Nanobody design against a bacterial DUF1844 protein

The target was a bacterial protein containing a DUF1844 domain. Its site combined two helical stretches, rich in leucine and bearing a few charges, with a proline-rich N-terminal segment and a loop that follows the first helix.

Target sequence: MPGGEPNPGEPPPPTFSSLILSLSTQALFTLGEIAESPDAEPQIDLLAGKQLIDLLGVLQEKTSGNLDAGESELMERILYDLRLRFVEIARRSTARPPEN

Starting nanobody: QVQLVESGGGSVQPGGSLRLSCVVSGYTFEIYYTGWFRQVPGKGLEWVSGIDPEDGSTYYADSVKGRFTISQDNAKNTVYLQMNSLKPEDTAMYYCAAGLTPASYIRFVAYWGKGTQVTVSS

Structure prediction before any mutation:
Amino acid sequence: MPGGEPNPGEPPPPTFSSLILSLSTQALFTLGEIAESPDAEPQIDLLAGKQLIDLLGVLQEKTSGNLDAGESELMERILYDLRLRFVEIARRSTARPPEN
Amino acid sequence: QVQLVESGGGSVQPGGSLRLSCVVSGYTFEIYYTGWFRQVPGKGLEWVSGIDPEDGSTYYADSVKGRFTISQDNAKNTVYLQMNSLKPEDTAMYYCAAGLTPASYIRFVAYWGKGTQVTVSS
Repeated sequence: MPGGEPNPGEPPPPTFSSLILSLSTQALFTLGEIAESPDAEPQIDLLAGKQLIDLLGVLQEKTSGNLDAGESELMERILYDLRLRFVEIARRSTARPPEN
Repeated sequence: QVQLVESGGGSVQPGGSLRLSCVVSGYTFEIYYTGWFRQVPGKGLEWVSGIDPEDGSTYYADSVKGRFTISQDNAKNTVYLQMNSLKPEDTAMYYCAAGLTPASYIRFVAYWGKGTQVTVSS
């Protein structure tokens, strides 16, 4: 159990921003961008990554007109960056050269 | 591309001091946590210290309290770990980590540096 002592702060209340950040973190994990440890082998799961990015798109659509400016800007930035990362990772995963 | 680069490791005698640095660049998302972990070969990863960039709160593992101090310089995108009164059991590879979400929602996942070696021996 890392740390030993509980964190002295209370967890922040859930917000829309924290929800989309949590989903985007999971998407980054499925794309191999982040890991649980520094020596973890990246385990790319493009299907799971696409599903999470598509879910964020559904959230954007269902919340259209009901987000404040900060929430709207964050959602747009997250989706843009994740979609770009998805394409880049998918290209690298499918373009892996044959063994020489 | 997000990069974390550690530096400042080295060899010291017991009782000595080192200061580790971690320069963080290339963020596309906000960072909710930065901190230090360490690993002795053949053992699991051990959390050492963390700082919440939102309110500046610092946290320490019991094994390093009073000896180590974490700090940040936002103008330089750098997190520091000042290590005083070093002991042989502090010998490890030290890694900087930057987390994207509060720990209360998911298991800890982070961007990781490549590490910097700290060796404390007579």

Nothing was measured in the lab: all structures and outcomes were computed predictions. Numbering runs sequentially along each chain, without an antibody scheme. Replacements always refer to the binder, and each candidate was built on and compared with the baseline, the best design so far.

In the starting model, the binder's CDR1 set Phe29 against target Leu28, Ile78, Asp81 and Leu82. Its CDR3 ran along the target's Glu33–Pro38 loop, with framework Leu45, Tyr95 and Trp112 covering the loop's far end.

Ser104Arg + Tyr105Asn was predicted to bind far worse. These CDR3 residues had only grazed target Pro11 and Ser22, respectively. The candidate could not be placed reliably, and such faint original contacts did not explain the loss.

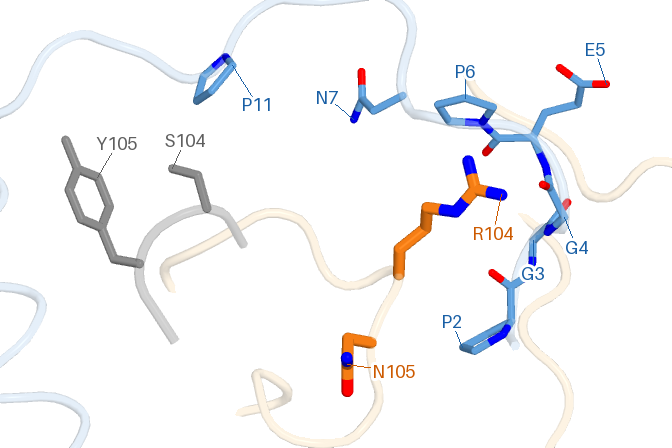
Ser104Arg + Tyr105Asn overlaid on the earlier pose near target Pro6, Asn7 and Pro11, with old side chains gray, new ones orange and target residues blue. Dashes in these pictures mark polar contacts in a single prediction; the text follows the consensus of the predictions, so the two can differ.

Glu30Phe + Ser104Phe + Phe108Tyr was strongly disfavored by the calculation. Glu30 in CDR1 had lightly touched target Arg77, while the two CDR3 residues had brushed target Pro11 and Glu36. Added bulk may have crowded the rim of the interface, but no dependable pose emerged to show it.

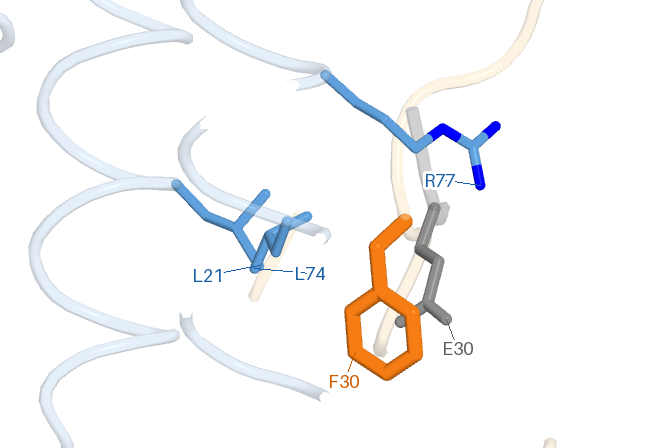
Glu30Phe with target Leu21, Leu74 and Arg77.

For Phe29Leu + Ala110Tyr, the predicted effect was strongly negative, and the binding position became uncertain. Leucine may have underfilled the space that the binder's Phe29 occupied between the target helices. Alternatively, tyrosine may have disturbed the close backbone hydrogen bond between CDR3 Ala110 and target Ala35.

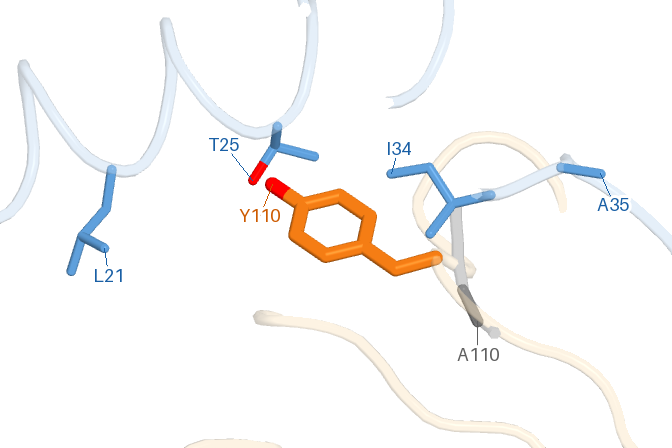
Ala110Tyr overlaid on the earlier pose near target Thr25, Ile34 and Ala35.

Tyr32Gly + Arg107Leu was predicted to destabilize the complex greatly, leaving no trustworthy pose. It removed both a CDR1 ring that lay against target Leu21 and a CDR3 salt bridge to target Glu36, so the cost could not be assigned to either.

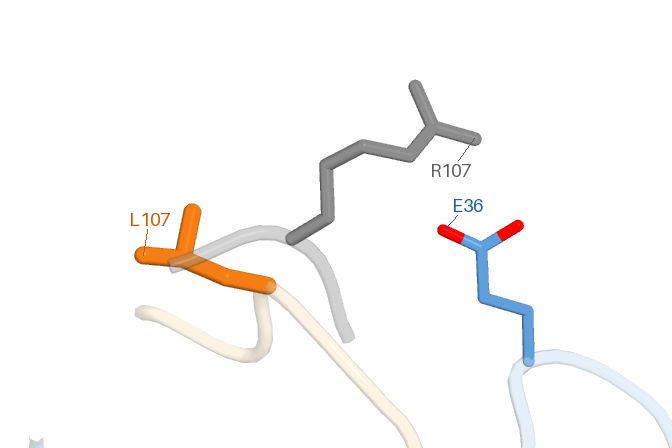
Arg107Leu overlaid on the earlier pose beside target Glu36.

Tyr105Gly + Val109Gly left predicted binding about the same, and the baseline stayed. Position 105 lost its faint touch on target Ser22. Val109 had nestled against target Phe29, Ile34, Ala35 and Glu36, whereas glycine only skimmed the last three. The binder shifted, losing its Leu100 contact with target Ile34 and its Arg107 salt bridge, while its Phe108 reached target Gln26, perhaps in compensation.

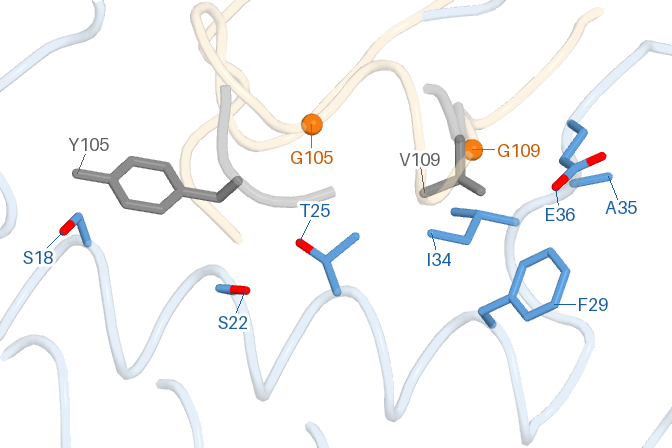
Tyr105Gly + Val109Gly with target Ser22, Phe29, Ile34, Ala35 and Glu36.

Phe108Val + Val109Gly + Tyr111Pro was predicted to impair binding severely, with no reliable placement. Since Val109Gly had just been tolerated, suspicion fell on the other two. Phe108 had only brushed target Glu36, but Tyr111 had rested on target Glu33 and Ile34. Proline would remove that ring and constrain the backbone beside the hydrogen bond to target Ala35.

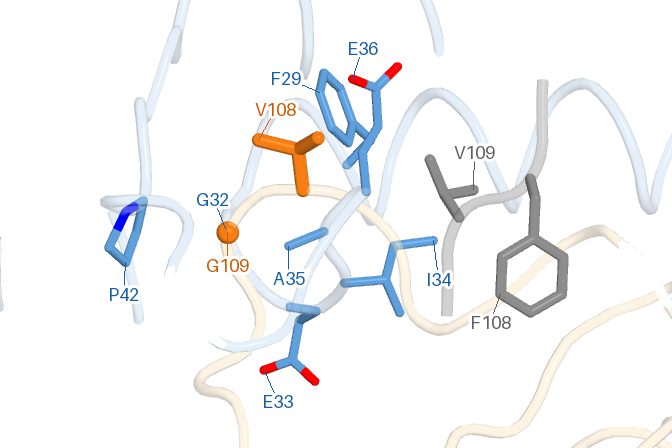
Phe108Val + Val109Gly overlaid on the earlier pose near target Phe29, Ile34, Ala35 and Glu36.

The predicted effect of Pro53Thr + Ser104Phe + Phe108Tyr was neutral, and it was not adopted. Position 53 in CDR2 had no lasting target contact in either form. Phe104 grazed target Pro8 instead of Pro11, and Tyr108 grazed target Ala35 and Glu36. These same CDR3 replacements had accompanied Glu30Phe, making it the likelier cause of that earlier loss.

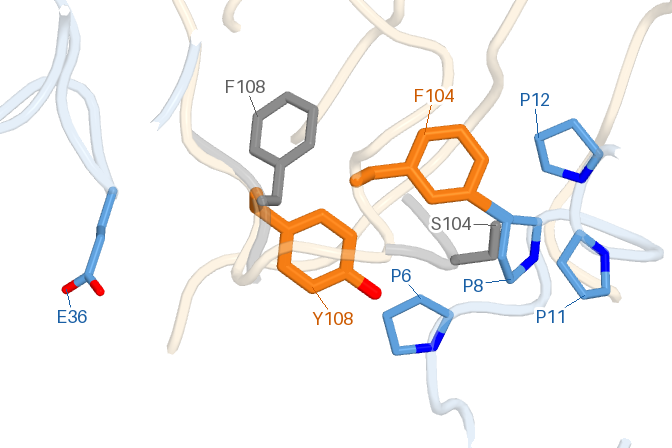
Ser104Phe + Phe108Tyr with target Pro8, Pro11 and Glu36.

Tyr105Phe + Ala110Thr was predicted to bind much worse and gave no credible pose. Position 105, which had skimmed target Ser22, lost only a hydroxyl and had already tolerated glycine. Threonine therefore seemed the more probable cause, since its branched side chain might hinder the backbone pairing with target Ala35.

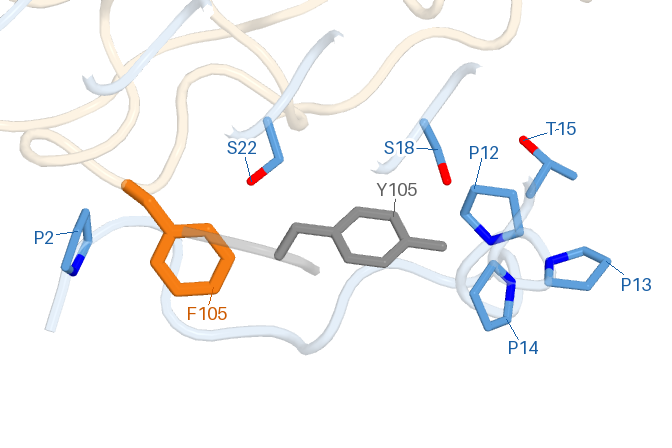
Tyr105Phe overlaid on the earlier pose near target Pro12, Ser18 and Ser22.

Thr101Ile + Tyr111Trp was predicted to improve binding and became the baseline. Thr101 in CDR3 had lain against target Thr25, whereas isoleucine met target Leu21, as did the binder's Leu100 after leaving target Ile34. Trp111 kept contact with target Ile34, reached target Leu28 and hydrogen-bonded to the backbone of target Glu33. Both replacements plausibly covered the leucine-rich surface better, though their contributions were not separated.

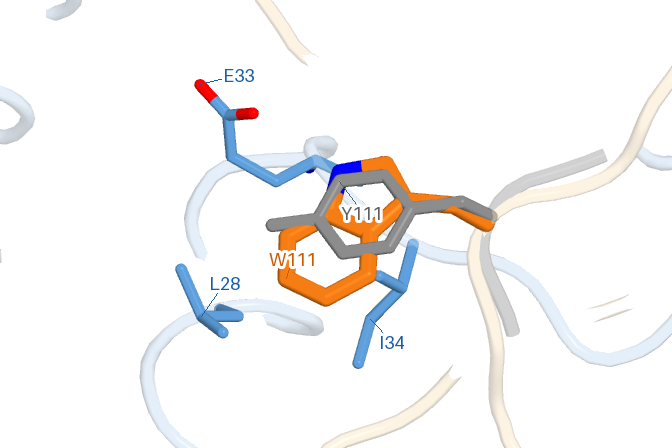
Tyr111Trp with target Leu28, Glu33 and Ile34.

Glu30Ile + Ile106Met was favored by the calculation and carried forward. Glu30, by then salt-bridged to target Arg77, gave way to an isoleucine lying against that arginine. In CDR3, Met106 reached target Ser22, where isoleucine had made no consistent contact. The pose moved, bringing binder Phe37 and Phe108 onto target Pro6 and drawing binder Phe29 off target Ile78. The added packing may have outweighed an exposed charge pair.

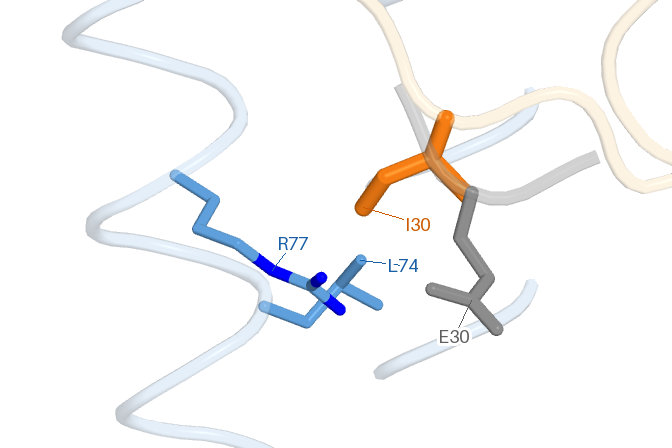
Glu30Ile with target Leu74 and Arg77.

Phe29Tyr + Tyr59Arg + Pro102Leu had a large negative predicted effect. Tyr29 left target Leu28, Asp81 and Leu82 for Leu21, Ser24, Leu74 and Ile78, hydrogen-bonding to Ser24. Position 59 in CDR2 stayed out of contact, while Leu102 in CDR3 newly met target Thr25 and Gln26. In the shifted pose, binder Leu100 lost target Leu28 and binder Ile101 lost target Leu21, suggesting that the new contacts displaced more useful ones.

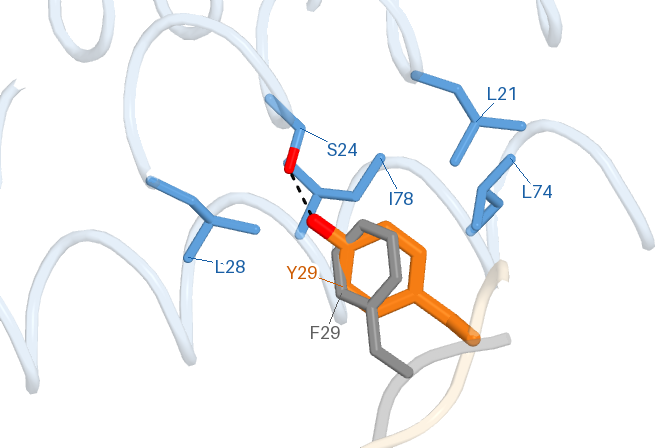
Phe29Tyr with target Leu21, Ser24, Leu28, Leu74 and Ile78, the old binder overlaid on the new pose.

Phe29Val + Ser104Arg + Trp111Tyr was predicted to bind worse. Val29 traded the ring's packing for a backbone hydrogen bond to target Asp81, while Arg104 touched target Pro11 as serine had. Tyr111 lost target Leu28 and the hydrogen bond to target Glu33. Two smaller side chains thus withdrew from the same target leucine, a plausible source of the loss.

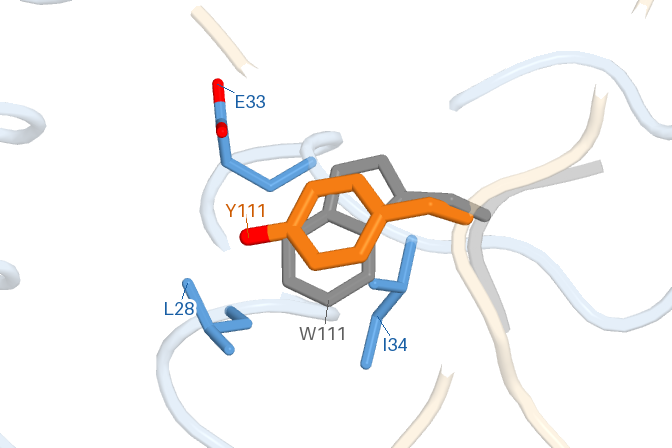
Trp111Tyr with target Leu28, Glu33 and Ile34.

The calculation disfavored Phe29Leu + Phe108His. Leu29 kept target Asp81 but no longer reached target Leu28 or Leu82, apparently too small to span them. His108 left target Pro6 and only skimmed target Ala35 to Ser37. The binder also shifted and lost its Arg107 salt bridge.

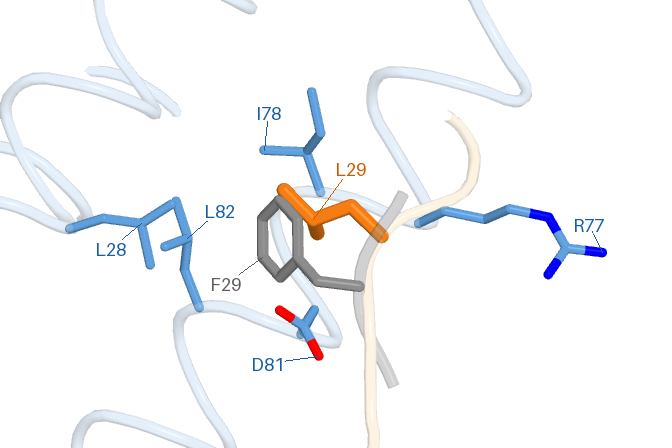
Phe29Leu with target Leu28, Ile78, Asp81 and Leu82.

Ile30Glu + Leu100Glu was predicted to destabilize the complex. The restored Glu30 only grazed target Arg77. Leu100 had rested on target Ser24 and Leu28, whereas glutamate lay against target Leu21, probably a poor setting for a charge. As the pose moved, binder Phe29 lost target Leu28 and Leu82.

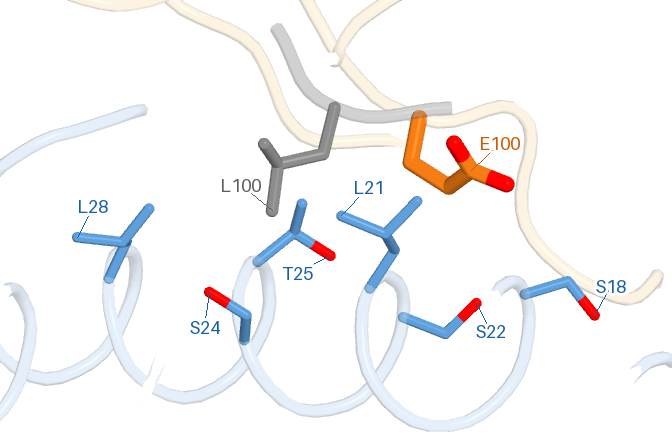
Leu100Glu with target Leu21, Ser24 and Leu28.

For Asp52Asn + Ala103Pro + Arg107Gly, the predicted effect was positive, making it the new baseline. Position 52 in CDR2 remained out of contact, Pro103 in CDR3 began to brush target Pro6 and Asn7, and Gly107 gave up the salt bridge to target Glu36. Binder Pro102 gained target Pro12, while binder Phe37 and Phe108 left target Pro6. These contacts did not clearly explain the gain; proline and glycine may have suited the shape of CDR3.

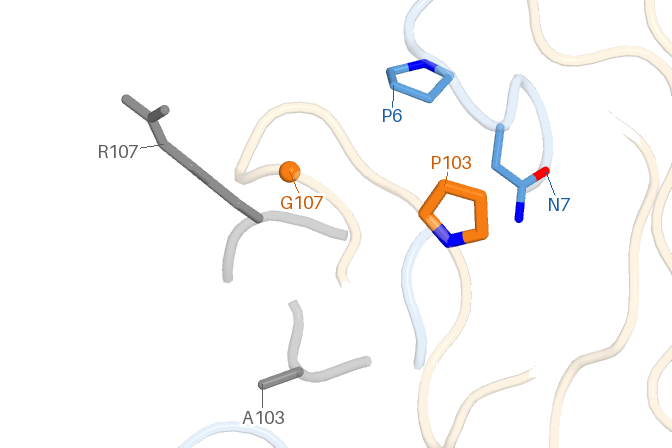
Ala103Pro + Arg107Gly with target Pro6 and Asn7, the old binder overlaid on the new pose.

Phe29Met + Phe108Tyr was predicted to impair binding sharply. Where the ring had pressed against target Leu28, Ile78, Asp81 and Leu82, flexible methionine made only glancing contacts. Tyr108 moved from the edge of the target loop onto target Pro6, and binder Pro102 lost target Pro12. Phe108Tyr had been tolerated on an earlier baseline, so Phe29Met seemed the likelier cause.

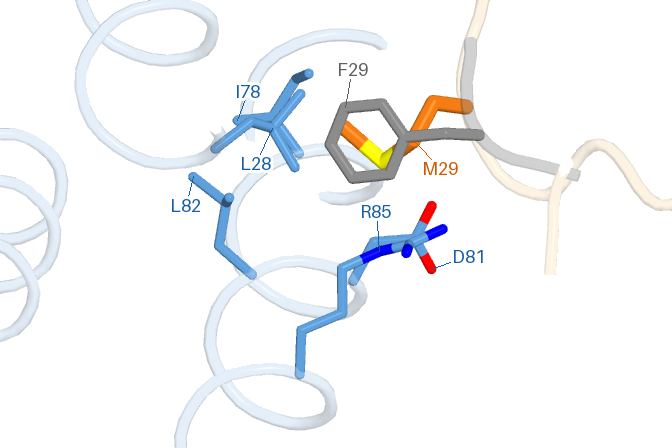
Phe29Met with target Leu28, Ile78, Asp81, Leu82 and Arg85.

Tyr33Arg + Pro102Gly + Ser104Ala had a negative predicted effect. Arg33 in CDR1 skimmed target Asn7 to Gly9, where tyrosine had made no regular contact. Gly102 lost target Pro12, and Ala104 lost light touches on target Glu5 and Pro6. The binder shifted, pulling its Tyr32 off target Leu21 and its Leu100 off target Leu21 and Leu28, perhaps because CDR3 had become more flexible.

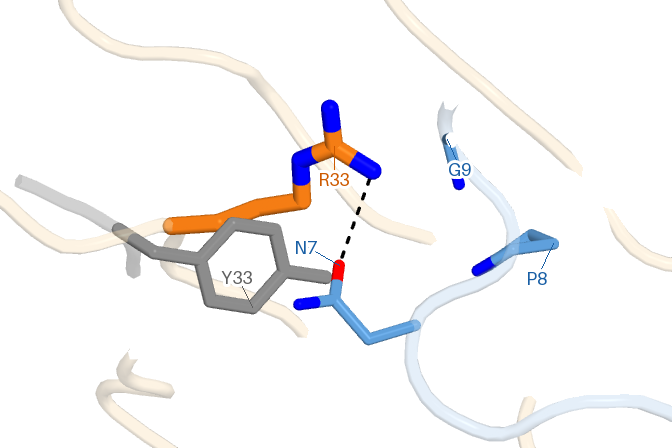
Tyr33Arg with target Asn7, Pro8 and Gly9.

The best design overall carried Glu30Ile + Asp52Asn + Thr101Ile + Ala103Pro + Ile106Met + Arg107Gly + Tyr111Trp. It was predicted to bind far better than the start, with a confidently modelled interface.

Final nanobody: QVQLVESGGGSVQPGGSLRLSCVVSGYTFIIYYTGWFRQVPGKGLEWVSGINPEDGSTYYADSVKGRFTISQDNAKNTVYLQMNSLKPEDTAMYYCAAGLIPPSYMGFVAWWGKGTQVTVSS

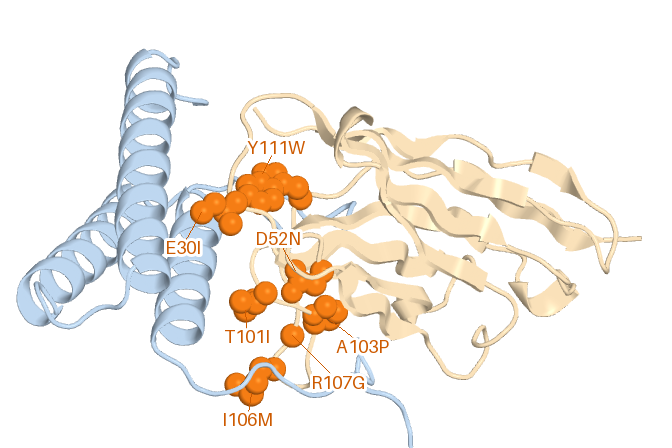
The final complex, with the target pale blue, the binder pale orange and side chains that differ from the start as orange spheres.

The predictions favored hydrophobic coverage of the target helices. Binder Phe29 bridged target Leu28, Ile78, Asp81 and Leu82, and every candidate replacing it fared worse, although none changed it alone. Binder Tyr32, Leu100 and Ile101 covered target Leu21, while the large ring of Trp111 linked target Leu28 to Glu33 and Ile34. Along the target loop, the models favored a small Ala110 pairing with the backbone of target Ala35, flanked by binder Val109 and Trp112, with framework Leu45 and Tyr95 on target Pro38. Binder Trp47 and Pro102 rested on the target's N-terminal prolines, and the salt bridges to target Glu36 and Arg77 appeared dispensable. With the caution that replacements always came in groups, the predictions argued against losing the binder's rings at 29, 32 or 111, putting a charge at 100, replacing proline at 102, or adding bulk at 110.